A nanobody against peptidyl-prolyl cis-trans isomerase A

The surface covered by the binder lay on peptidyl-prolyl cis-trans isomerase A from Escherichia coli O157:H7. Strands and a helical segment supplied a patch of aromatic and aliphatic side chains, along with an arginine and a glutamine, and loops added further polar and nonpolar groups. The binder was a nanobody (VHH). All structures and outcomes here came from computer evaluation of predicted interfaces, and none was measured.

Target sequence: AKGDPHVLLTTSAGNIELELDKQKAPVSVQNFVDYVNSGFYNNTTFHRVIPGFMIQGGGFTEQMQQKKPNPPIKNEADNGLRNTRGTIAMARTADKDSATSQFFINVADNAFLDHGQRDFGYAVFGKVVKGMDVADKISQVPTHDVGPYQNVPSKPVVILSAKVLP

Starting nanobody sequence: DVQLVESGGGLVQPGGSLRLSCAASGRISSDNAMGWFRQAPGKEREFIGAIILSTGIAYYALSEKGRFTISRDNSKNTLYLQMNSLRPEDTAVYYCAAKVLTPRPESSRFDYWGQGTLVTVSS

This is the structural model for those sequences.
């Protein structure tokens, strides 16, 4: 729709295009777009991938160094958007208002992540409109452990660039 | 609470097959992953693989060579491990485990464990 930003993620595994729901998730969308426009996501990875669940990225370099993010944002998980296959949502710690740069793309319907299921939930702020096959492929790459981090792609899957489309 | 009880272990000859079961009771649901681990005497516990209960999709440790298959029976809350082409090195106590799925970066550990079932591969 007019006014909903589109973001192109150019990754080492192929391209993923997102449409972001500015009306239902204005804080999360603005936060994500700010990271995109500042170049923060460039050369970060999908550092945690689990087949049948999700792919998670936007916080770590391929050397597993965590980049320093902007301050956290409030959690918009109560916006009525559900964690269905193909949606993008903000990752966070146990504190519901701790999301910063990390996001995940659902590769399955994950209703247990929705507001009120287990906890306050994970804020969906958009969806994949092209490249869901790329997201699926990423979810299925071989993984290994890197120190305390599990499910790390053995060969890094790098977000080469992220860009808001005109 | 989740309770997990493994069964189906025993003595098997090299090259043989064995199917382990794990009966889950309590608050197990579609938001869980269930998995299999093993521990040989004097060795660290080793991840074999897990299954996402909501989707039925299994994934395996990088070291897994395709001899083992994880499946489940949702109507009975039962997880299976099919082991083929068994070798003496597969002798271990096999554990069923469960965890809640979450996109939090620190949540990688299985929280619930069975007591284990012994598999001995010997002629």
């Amino acid at each position: 729709a007019k006014g909903d930003p589109h973001v192109l993620l150019t990754t080492s595994a192929g391209n993923i295009e997102l449409e972001l729901d500015k009306q239902k998730a204005p804080v999360s969308v603005q936060n994500f777009v700010d990271y995109v426009n500042s170049g923060f996501y460039n050369n970060t990875t999908f550092h945690r991938v689990i087949p049948g669940f999700m792919i998670q990225g936007g916080g770590f370099t391929e050397q597993m160094q965590q980049k320093k993010p902007n301050p956290p944002i409030k959690n918009e998980a109560d916006n009525g958007l559900r964690n269905t296959r193909g949606t993008i949502a903000m990752a966070r710690t146990a504190d519901k208002d701790s999301a910063t740069s990390q996001f995940f793309i659902n590769v399955a319907d994950n209703a247990f992540l929705d507001h009120g299921q287990r906890d306050f939930g994970y804020a969906v702020f958009g969806k994949v409109v092209k490249g869901m096959d790329v997201a699926d492929k990423i979810s299925q790459v071989p993984t290994h452990d890197v120190g305390p981090y599990q499910n790390v792609p053995s060969k890094p899957v790098v977000i080469l660039s992220a860009k808001v489309l005109p | 609470d989740v309770q997990l009880v493994e069964s189906g272990g025993g003595l098997v000859q090299p090259g043989g097959s064995l199917r382990l079961s794990c009966a889950a009771s309590g608050r197990i649901s579609s938001d869980n992953a269930m998995g299999w681990f093993r521990q040989a005497p004097g060795k660290e516990r080793e991840f074999i693989g897990a299954i996402i209960l909501s989707t039925g999709i299994a994934y395996y440790a990088l070291s897994e060579k395709g001899r083992f298959t994880i499946s489940r029976d949702n109507s009975k809350n039962t997880l299976y491990l099919q082991m083929n082409s068994l070798r003496p090195e597969d002798t271990a106590v096999y554990y069923c485990a469960a965890k809640v799925l979450t996109p939090r970066p620190e949540s990688s550990r299985f929280d619930y464990w069975g007591q284990g079932t012994l598999v001995t591969v010997s002629s």

Residues were numbered sequentially along each chain, without an antibody numbering scheme. In the nanobody's CDR3 loop, L101 lay against target F53 and F112, and P103 against target F104, L113 and Y122, while the backbone from 101 to 103 hydrogen-bonded to target R118, R48 and Q56. In CDR2, I52, T55, I57 and Y59 covered the target stretch from I50 to G52. In CDR1, D31 touched target F112 and formed a salt bridge with target R118, and framework L62 rested on target P142. Each trial was built on the incumbent, the best design so far, and compared with it.

Trial 1 changed P to W at position 103 in CDR3 and came out far behind in the prediction. The proline had nestled among target F104, L113 and Y122, its backbone bonded to target Q56. With tryptophan, the nanobody could not be placed reliably. A compact ring that also restrains the backbone probably suited this hydrophobic spot better than a bulky indole.

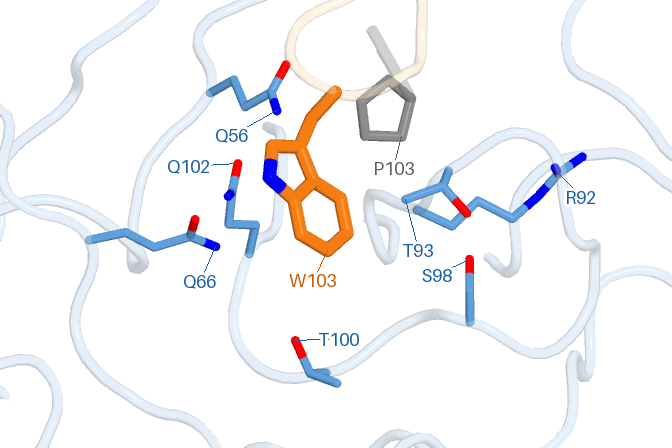
P to W at position 103 with target Q56, R92, T93 and Q102, the old binder superimposed on the new pose; the old side chain is gray, the new one orange and target residues blue. In every panel, a dashed line is a polar contact in that particular model; a bond that most other predictions lack is treated as absent in the text.

Trial 2, I to Q at position 57 in CDR2, finished about level with the incumbent. Glutamine lay against target P51 and G52 as isoleucine had, suggesting that this contact did not need a wholly nonpolar side chain. The mutation was not kept.

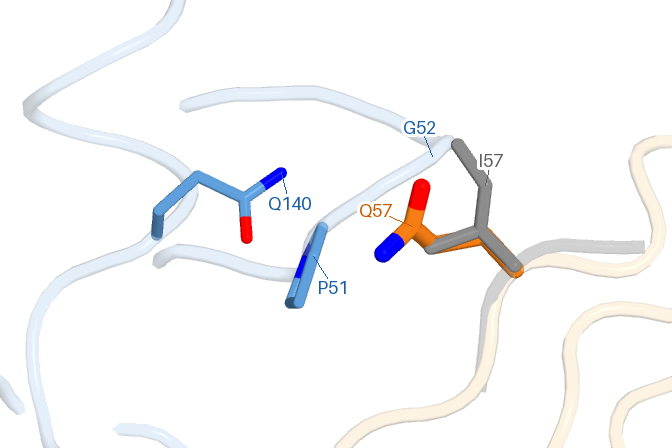
I to Q at position 57, with target P51, G52 and Q140.

In trial 3, T to N at position 55 in CDR2 came out behind in the prediction. Threonine had rested on target G52, whereas asparagine hydrogen-bonded to its backbone. CDR3 gained bonds to target Q150 and N151 and contact with target I50, but binder I57 left target P51 and binder V100 left target R118. The gains may not have repaid the lost packing.

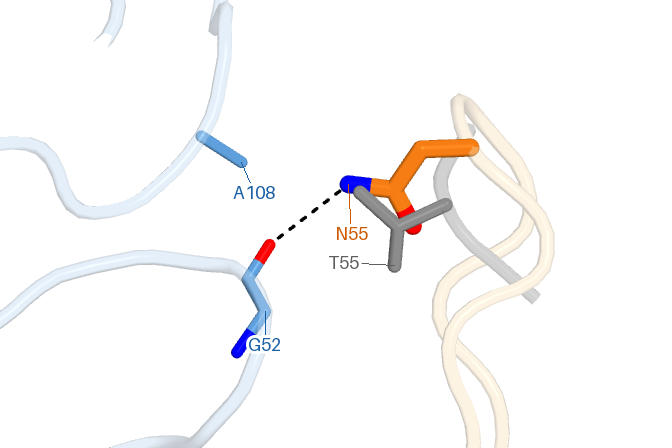
T to N at position 55, with target G52 and A108.

Trial 4 changed S to V at position 108 in CDR3, and the prediction was essentially a tie, so serine stayed. It had only grazed target P148 and Q150, while valine leaned on target R48. Binder K99 gained a hydrogen bond to target N151, but binder V100 lost target R118 and binder P103 lost its bond to target Q56. These changes may have cancelled out.

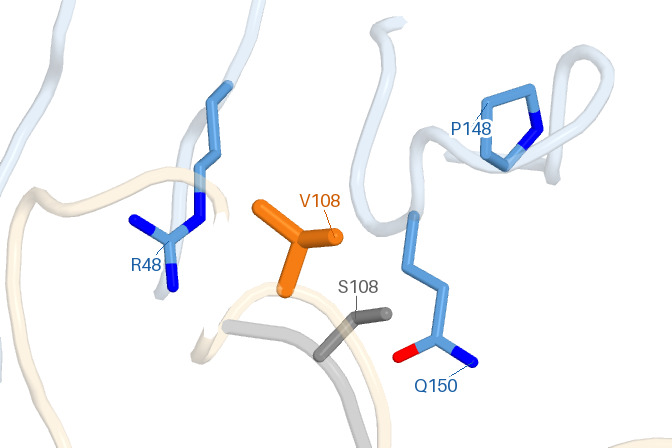
S to V at position 108, with target R48, P148 and Q150.

S to D at position 107 in CDR3, trial 5, also came out about level and was set aside. A carboxylate could in principle pair with target R48, but aspartate, like serine, only brushed it and formed no salt bridge. A new hydrogen bond from binder S108 to target Q150 brought no evident benefit.

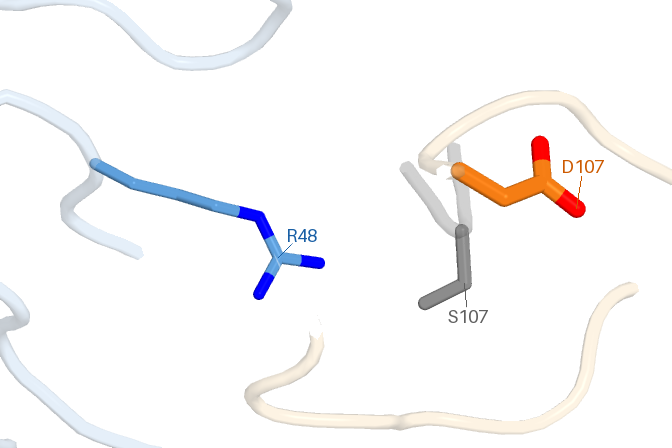
S to D at position 107, with target R48.

Trial 6 combined I to L at position 52, T to L at position 55 and P to S at position 105, and came out behind in the prediction. In CDR2, both leucines touched target G52, and L52 retained target I50. In CDR3, proline had made only glancing contact, whereas serine lay against target R92 and hydrogen-bonded with target R92, T93 and Q102. Further bonds appeared elsewhere, but binder Y59 lost target I50 and binder P103 lost its bond to target Q56. The setback could not be assigned to any one mutation.

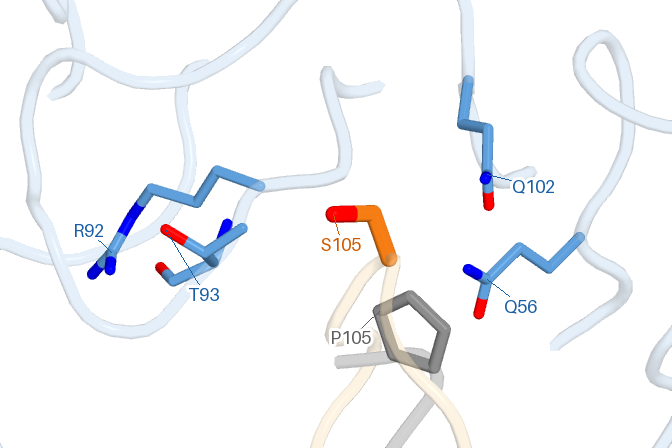
P to S at position 105, with target Q56, R92, T93 and Q102.

Trial 7 changed R to W at position 104, P to L at position 105 and S to L at position 108, all in CDR3, and the design fell behind in the prediction. Tryptophan kept arginine's contact with target T93 and A94 and added hydrogen bonds to target R48, Q56 and Y122. Binder L105 settled against target A91, R92, T93 and Q102, while position 108 stayed peripheral. Binder V100 lost target R118 and binder P103 lost its bond to target Q56, but both losses had been tolerated in trial 4. The contacts did not explain the result.

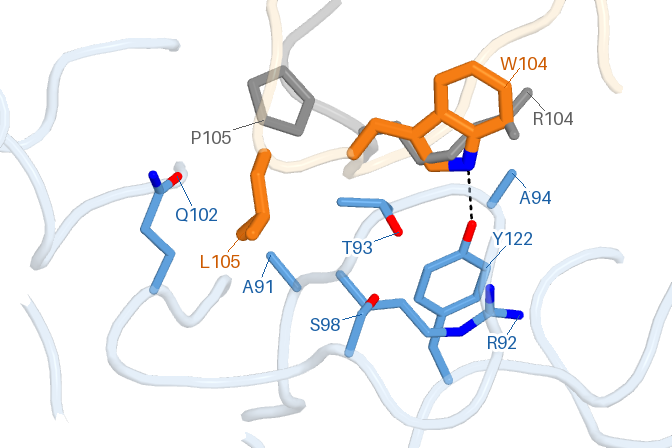
R to W at position 104 and P to L at position 105, with target A91 to A94, Q102 and Y122.

Trial 8, T to V at position 102 in CDR3, came out ahead in the prediction and became the incumbent. Valine has nearly the shape of threonine, with a methyl in place of the hydroxyl. The backbone bond to target R48 survived, while the side-chain bond to target Y122 disappeared, as did the bond from binder P103 to target Q56. A plausible reading was that, in these aromatic surroundings, the hydroxyl's hydrogen bond had not repaid the cost of taking it out of water.

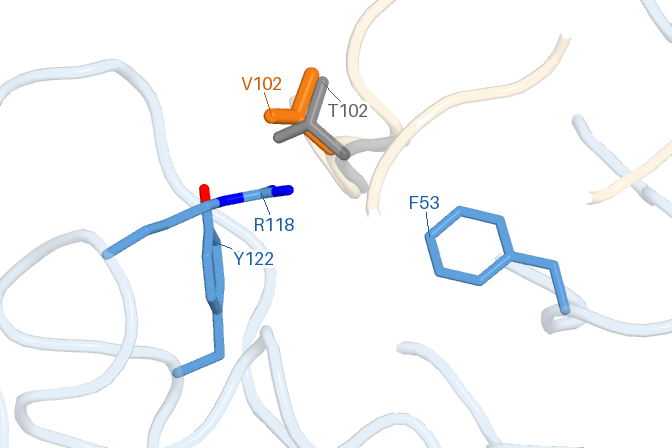
T to V at position 102, with target F53, R118 and Y122.

Trial 9 changed V to S at position 102 and came out behind in the prediction, leaving valine in place. Serine kept the backbone bond to target R48 and restored the bond to target Y122. Binder R104 gained a salt bridge with target D119 but approached the like-charged target R92, and binder D31 lost its packing on target R118. Both hydroxyl-bearing residues had now trailed valine, which supported a nonpolar preference here.

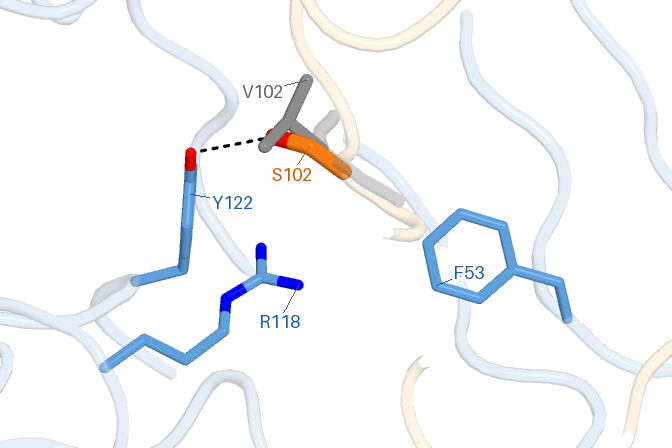
V to S at position 102, with target F53, R118 and Y122.

In trial 10, T to L at position 55 put the design far behind in the prediction. In the incumbent, threonine only skimmed target G52 and A108, yet replacing it left no trustworthy model of the complex. Such light contacts did not explain so large an effect. Leucine had been accommodated here in trial 6, so its effect probably depended on the surrounding sequence.

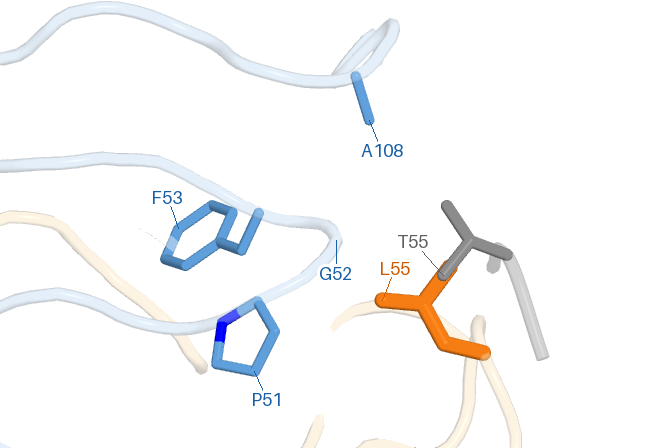
T to L at position 55, with target P51, G52, F53 and A108.

Trial 11 brought together P to Y at position 103, E to T at position 106 and S to T at position 108. It came out far behind in the prediction, with no dependable binding arrangement. In the incumbent, binder P103 sat in its hydrophobic cluster and bonded backbone to backbone with target R92. Binder E106 hardly reached the target, and binder S108 hydrogen-bonded to target R48. Trial 1 made the aromatic ring at 103 the likeliest cause, though it was not isolated here.

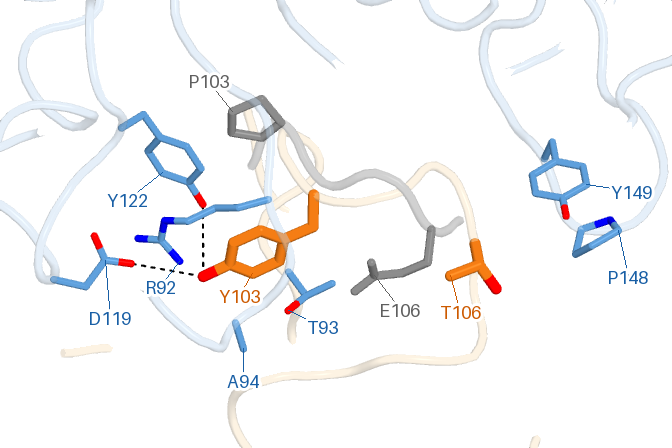
P to Y at position 103 and E to T at position 106, with target R92, T93, Y122 and Y149.

With L to Y at position 101, P to Y at position 105 and S to L at position 107, trial 12 landed far behind in the prediction. Binder L101 had lain on target F53 and F112, binder P105 on target R92 and T93, and binder S107 on target P148 and Y149. The variant's placement was too uncertain to read new contacts. Every replacement was larger, so CDR3 may have become too crowded to seat.

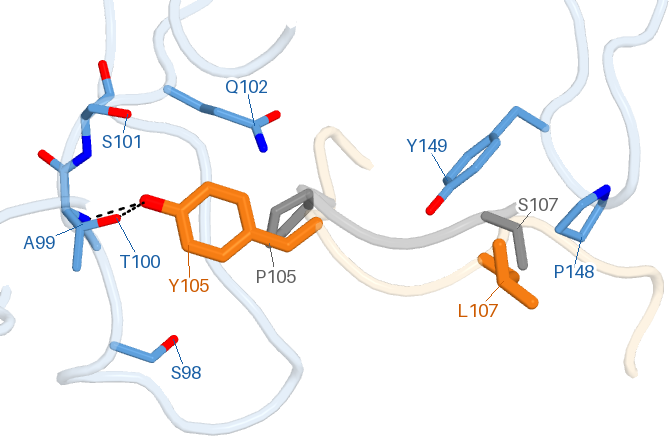
P to Y at position 105 and S to L at position 107, with target S98 to Q102, P148 and Y149.

Trial 13 changed I to L at position 57, Y to I at position 59 and P to T at position 105, and came out slightly behind in the prediction. The nanobody shifted on the target. Its residue 57 lost steady contact, and its residue 59 moved from target I50 and P51 to G52. The new threonine met target A91, R92 and Q102, with a backbone bond to R92. Binder F37 and E44 reached target P51 and P142 respectively, while binder D31 left target F112. The new contacts may have partly offset a looser CDR2.

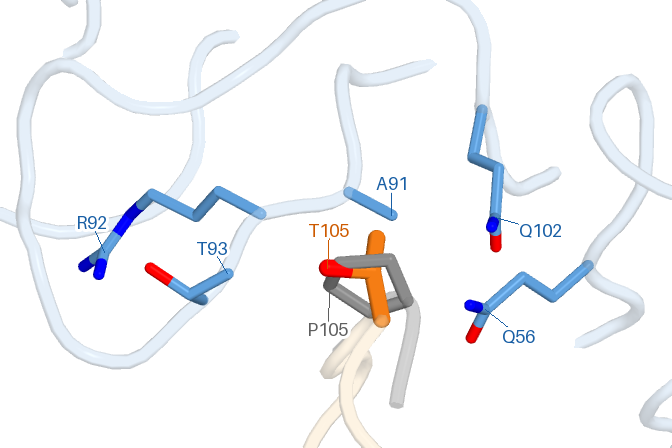
P to T at position 105, with target Q56, A91, R92, T93 and Q102.

Trial 14 carried I to W at position 52, T to Y at position 55 and E to L at position 106, and the prediction put it far behind. Binder I52 had rested on target I50, while the other mutated residues had only fringe contacts. No reliable complex emerged. Large aromatics in CDR2 may have fitted poorly over target I50 to G52, although a contribution from position 106 could not be excluded.

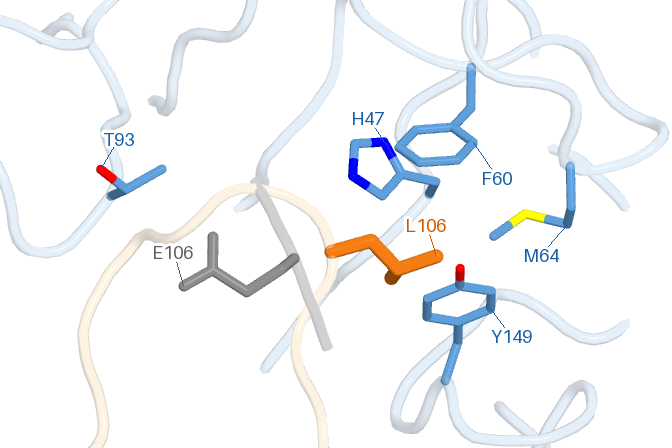
E to L at position 106, with target H47, F60, M64, T93 and Y149.

In trial 15, R to S at position 104 came out ahead in the prediction and joined V102 in the incumbent. Serine kept the backbone bond to target Q56 and gave up arginine's contact with target A94. Binder I52 gained target G52, and binder D31 lost its packing on target R118. Removing a long, positive side chain near target R92 may have eased repulsion or crowding while preserving the backbone interaction.

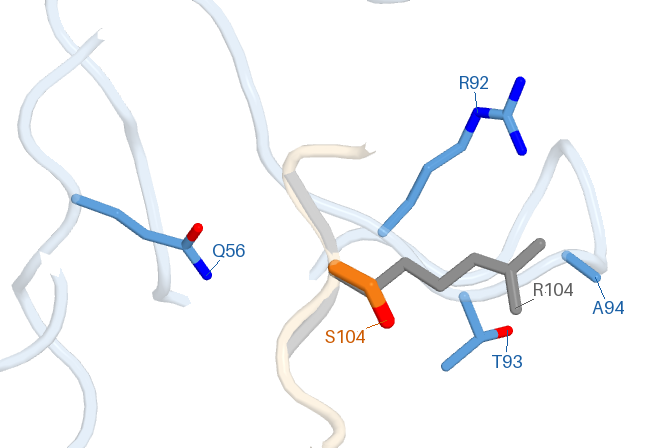
R to S at position 104, with target Q56, R92, T93 and A94.

Trial 16 changed T to G at position 55, Y to N at position 59 and L to F at position 101, and came out far behind in the prediction. The original residues had covered target G52, target I50 and P51, and target F53 and F112, respectively. The variant could not be positioned with confidence. Reduced packing in CDR2, a rigid ring at 101, or both could have been responsible.

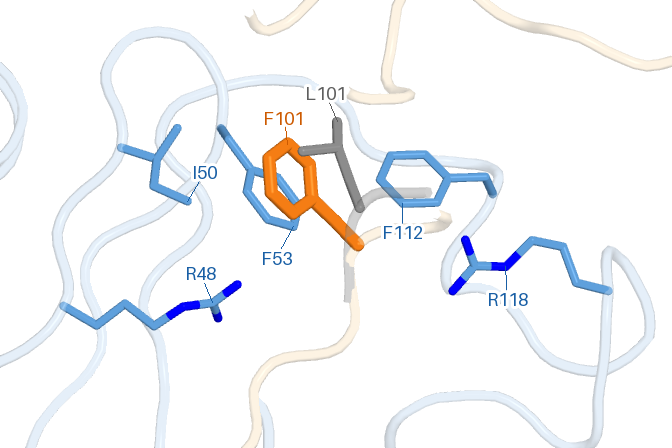
L to F at position 101, with target R48, I50, F53, F112 and R118.

K to N at position 99, P to G at position 103 and S to Y at position 104 made up trial 17, which finished far behind in the prediction. Binder K99 had sat near the like-charged target R48, so a neutral residue might have offered relief, but no credible arrangement was found. Glycine removed the ring that had met target F104, L113 and Y122, and tyrosine added bulk where the backbone had bonded to target Q56. Loss of the proline was again a plausible but unproven cause.

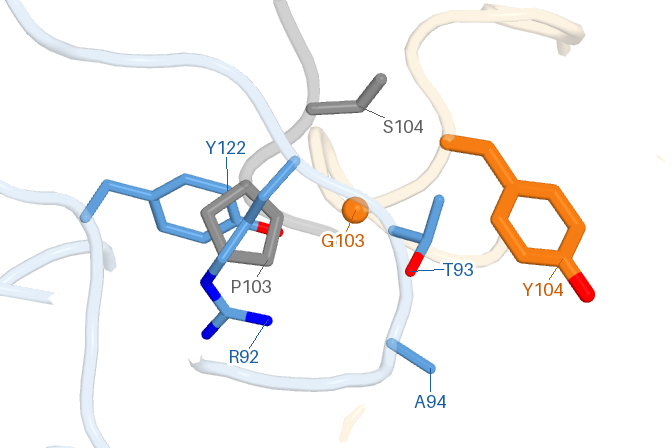
P to G at position 103 and S to Y at position 104 with target R92, T93, A94 and Y122, the old binder superimposed on the new pose.

Trial 18 changed E to R at position 106, S to P at position 107 and S to V at position 108. It came out ahead in the prediction, and all three were kept. Arginine rested on target T93 as glutamate had. Proline extended the contact with target P148 to Y149 and may have stiffened the loop. Valine traded a backbone bond to target Q150 for packing on target R48, and binder D31 regained its packing on target R118. Valine alone had been level in the earlier background of trial 4, so the gain could be credited only to the group.

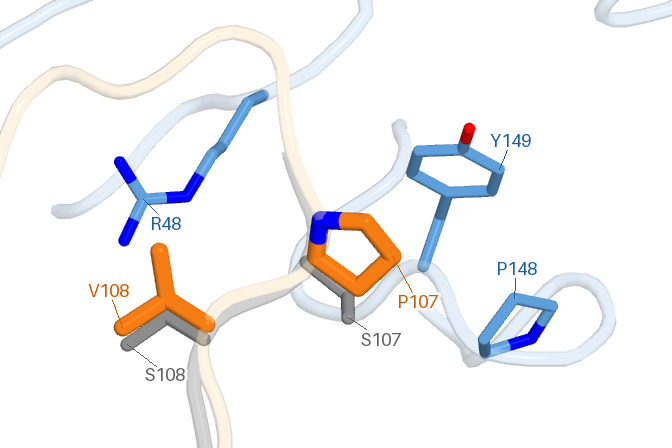
S to P at position 107 and S to V at position 108, with target R48, P148 and Y149.

The design from trial 18 was the best overall and came out far ahead of the start in the prediction, with a confidently modelled interface. Its mutations all lay in CDR3: T to V at position 102, R to S at position 104, E to R at position 106, S to P at position 107 and S to V at position 108.

Final nanobody sequence: DVQLVESGGGLVQPGGSLRLSCAASGRISSDNAMGWFRQAPGKEREFIGAIILSTGIAYYALSEKGRFTISRDNSKNTLYLQMNSLRPEDTAVYYCAAKVLVPSPRPVRFDYWGQGTLVTVSS

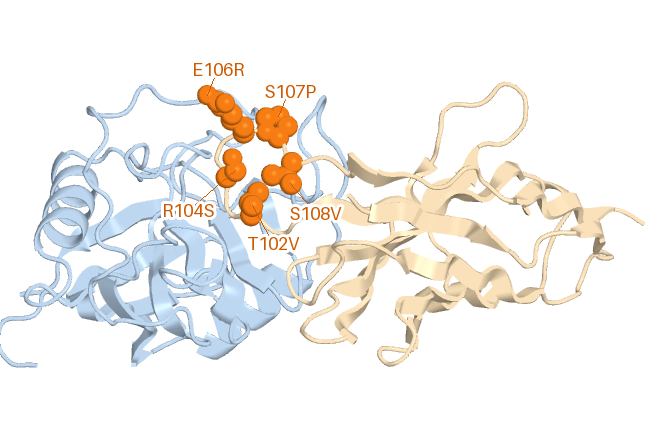
The whole final complex, with the target pale blue, the binder pale orange and side chains that differ from the start as orange spheres.

Against this target, the predictions favored a CDR3 that packed through compact side chains and hydrogen-bonded through its backbone to target R48, Q56, R92 and R118. At its center were leucine at 101, on target F53 and F112, and proline at 103, on target F104, L113 and Y122. Valine was preferred to threonine or serine at 102, and serine to arginine at 104. Proline at 105 covered target R92 and T93, and binder R106, P107 and V108 were favored as a set. Support came from binder D31, paired with target R118, and from binder I52, T55, I57 and Y59 over target I50 to G52, with glutamine tolerated at 57.

The predictions argued against replacing binder P103 or T55, since every design that did so fell behind. Every design that introduced an aromatic side chain also trailed, although most carried other mutations too. Extra hydrogen bonds were a poor guide on their own, and the predictions tended to favor a close fit of small or aliphatic side chains around an intact P103.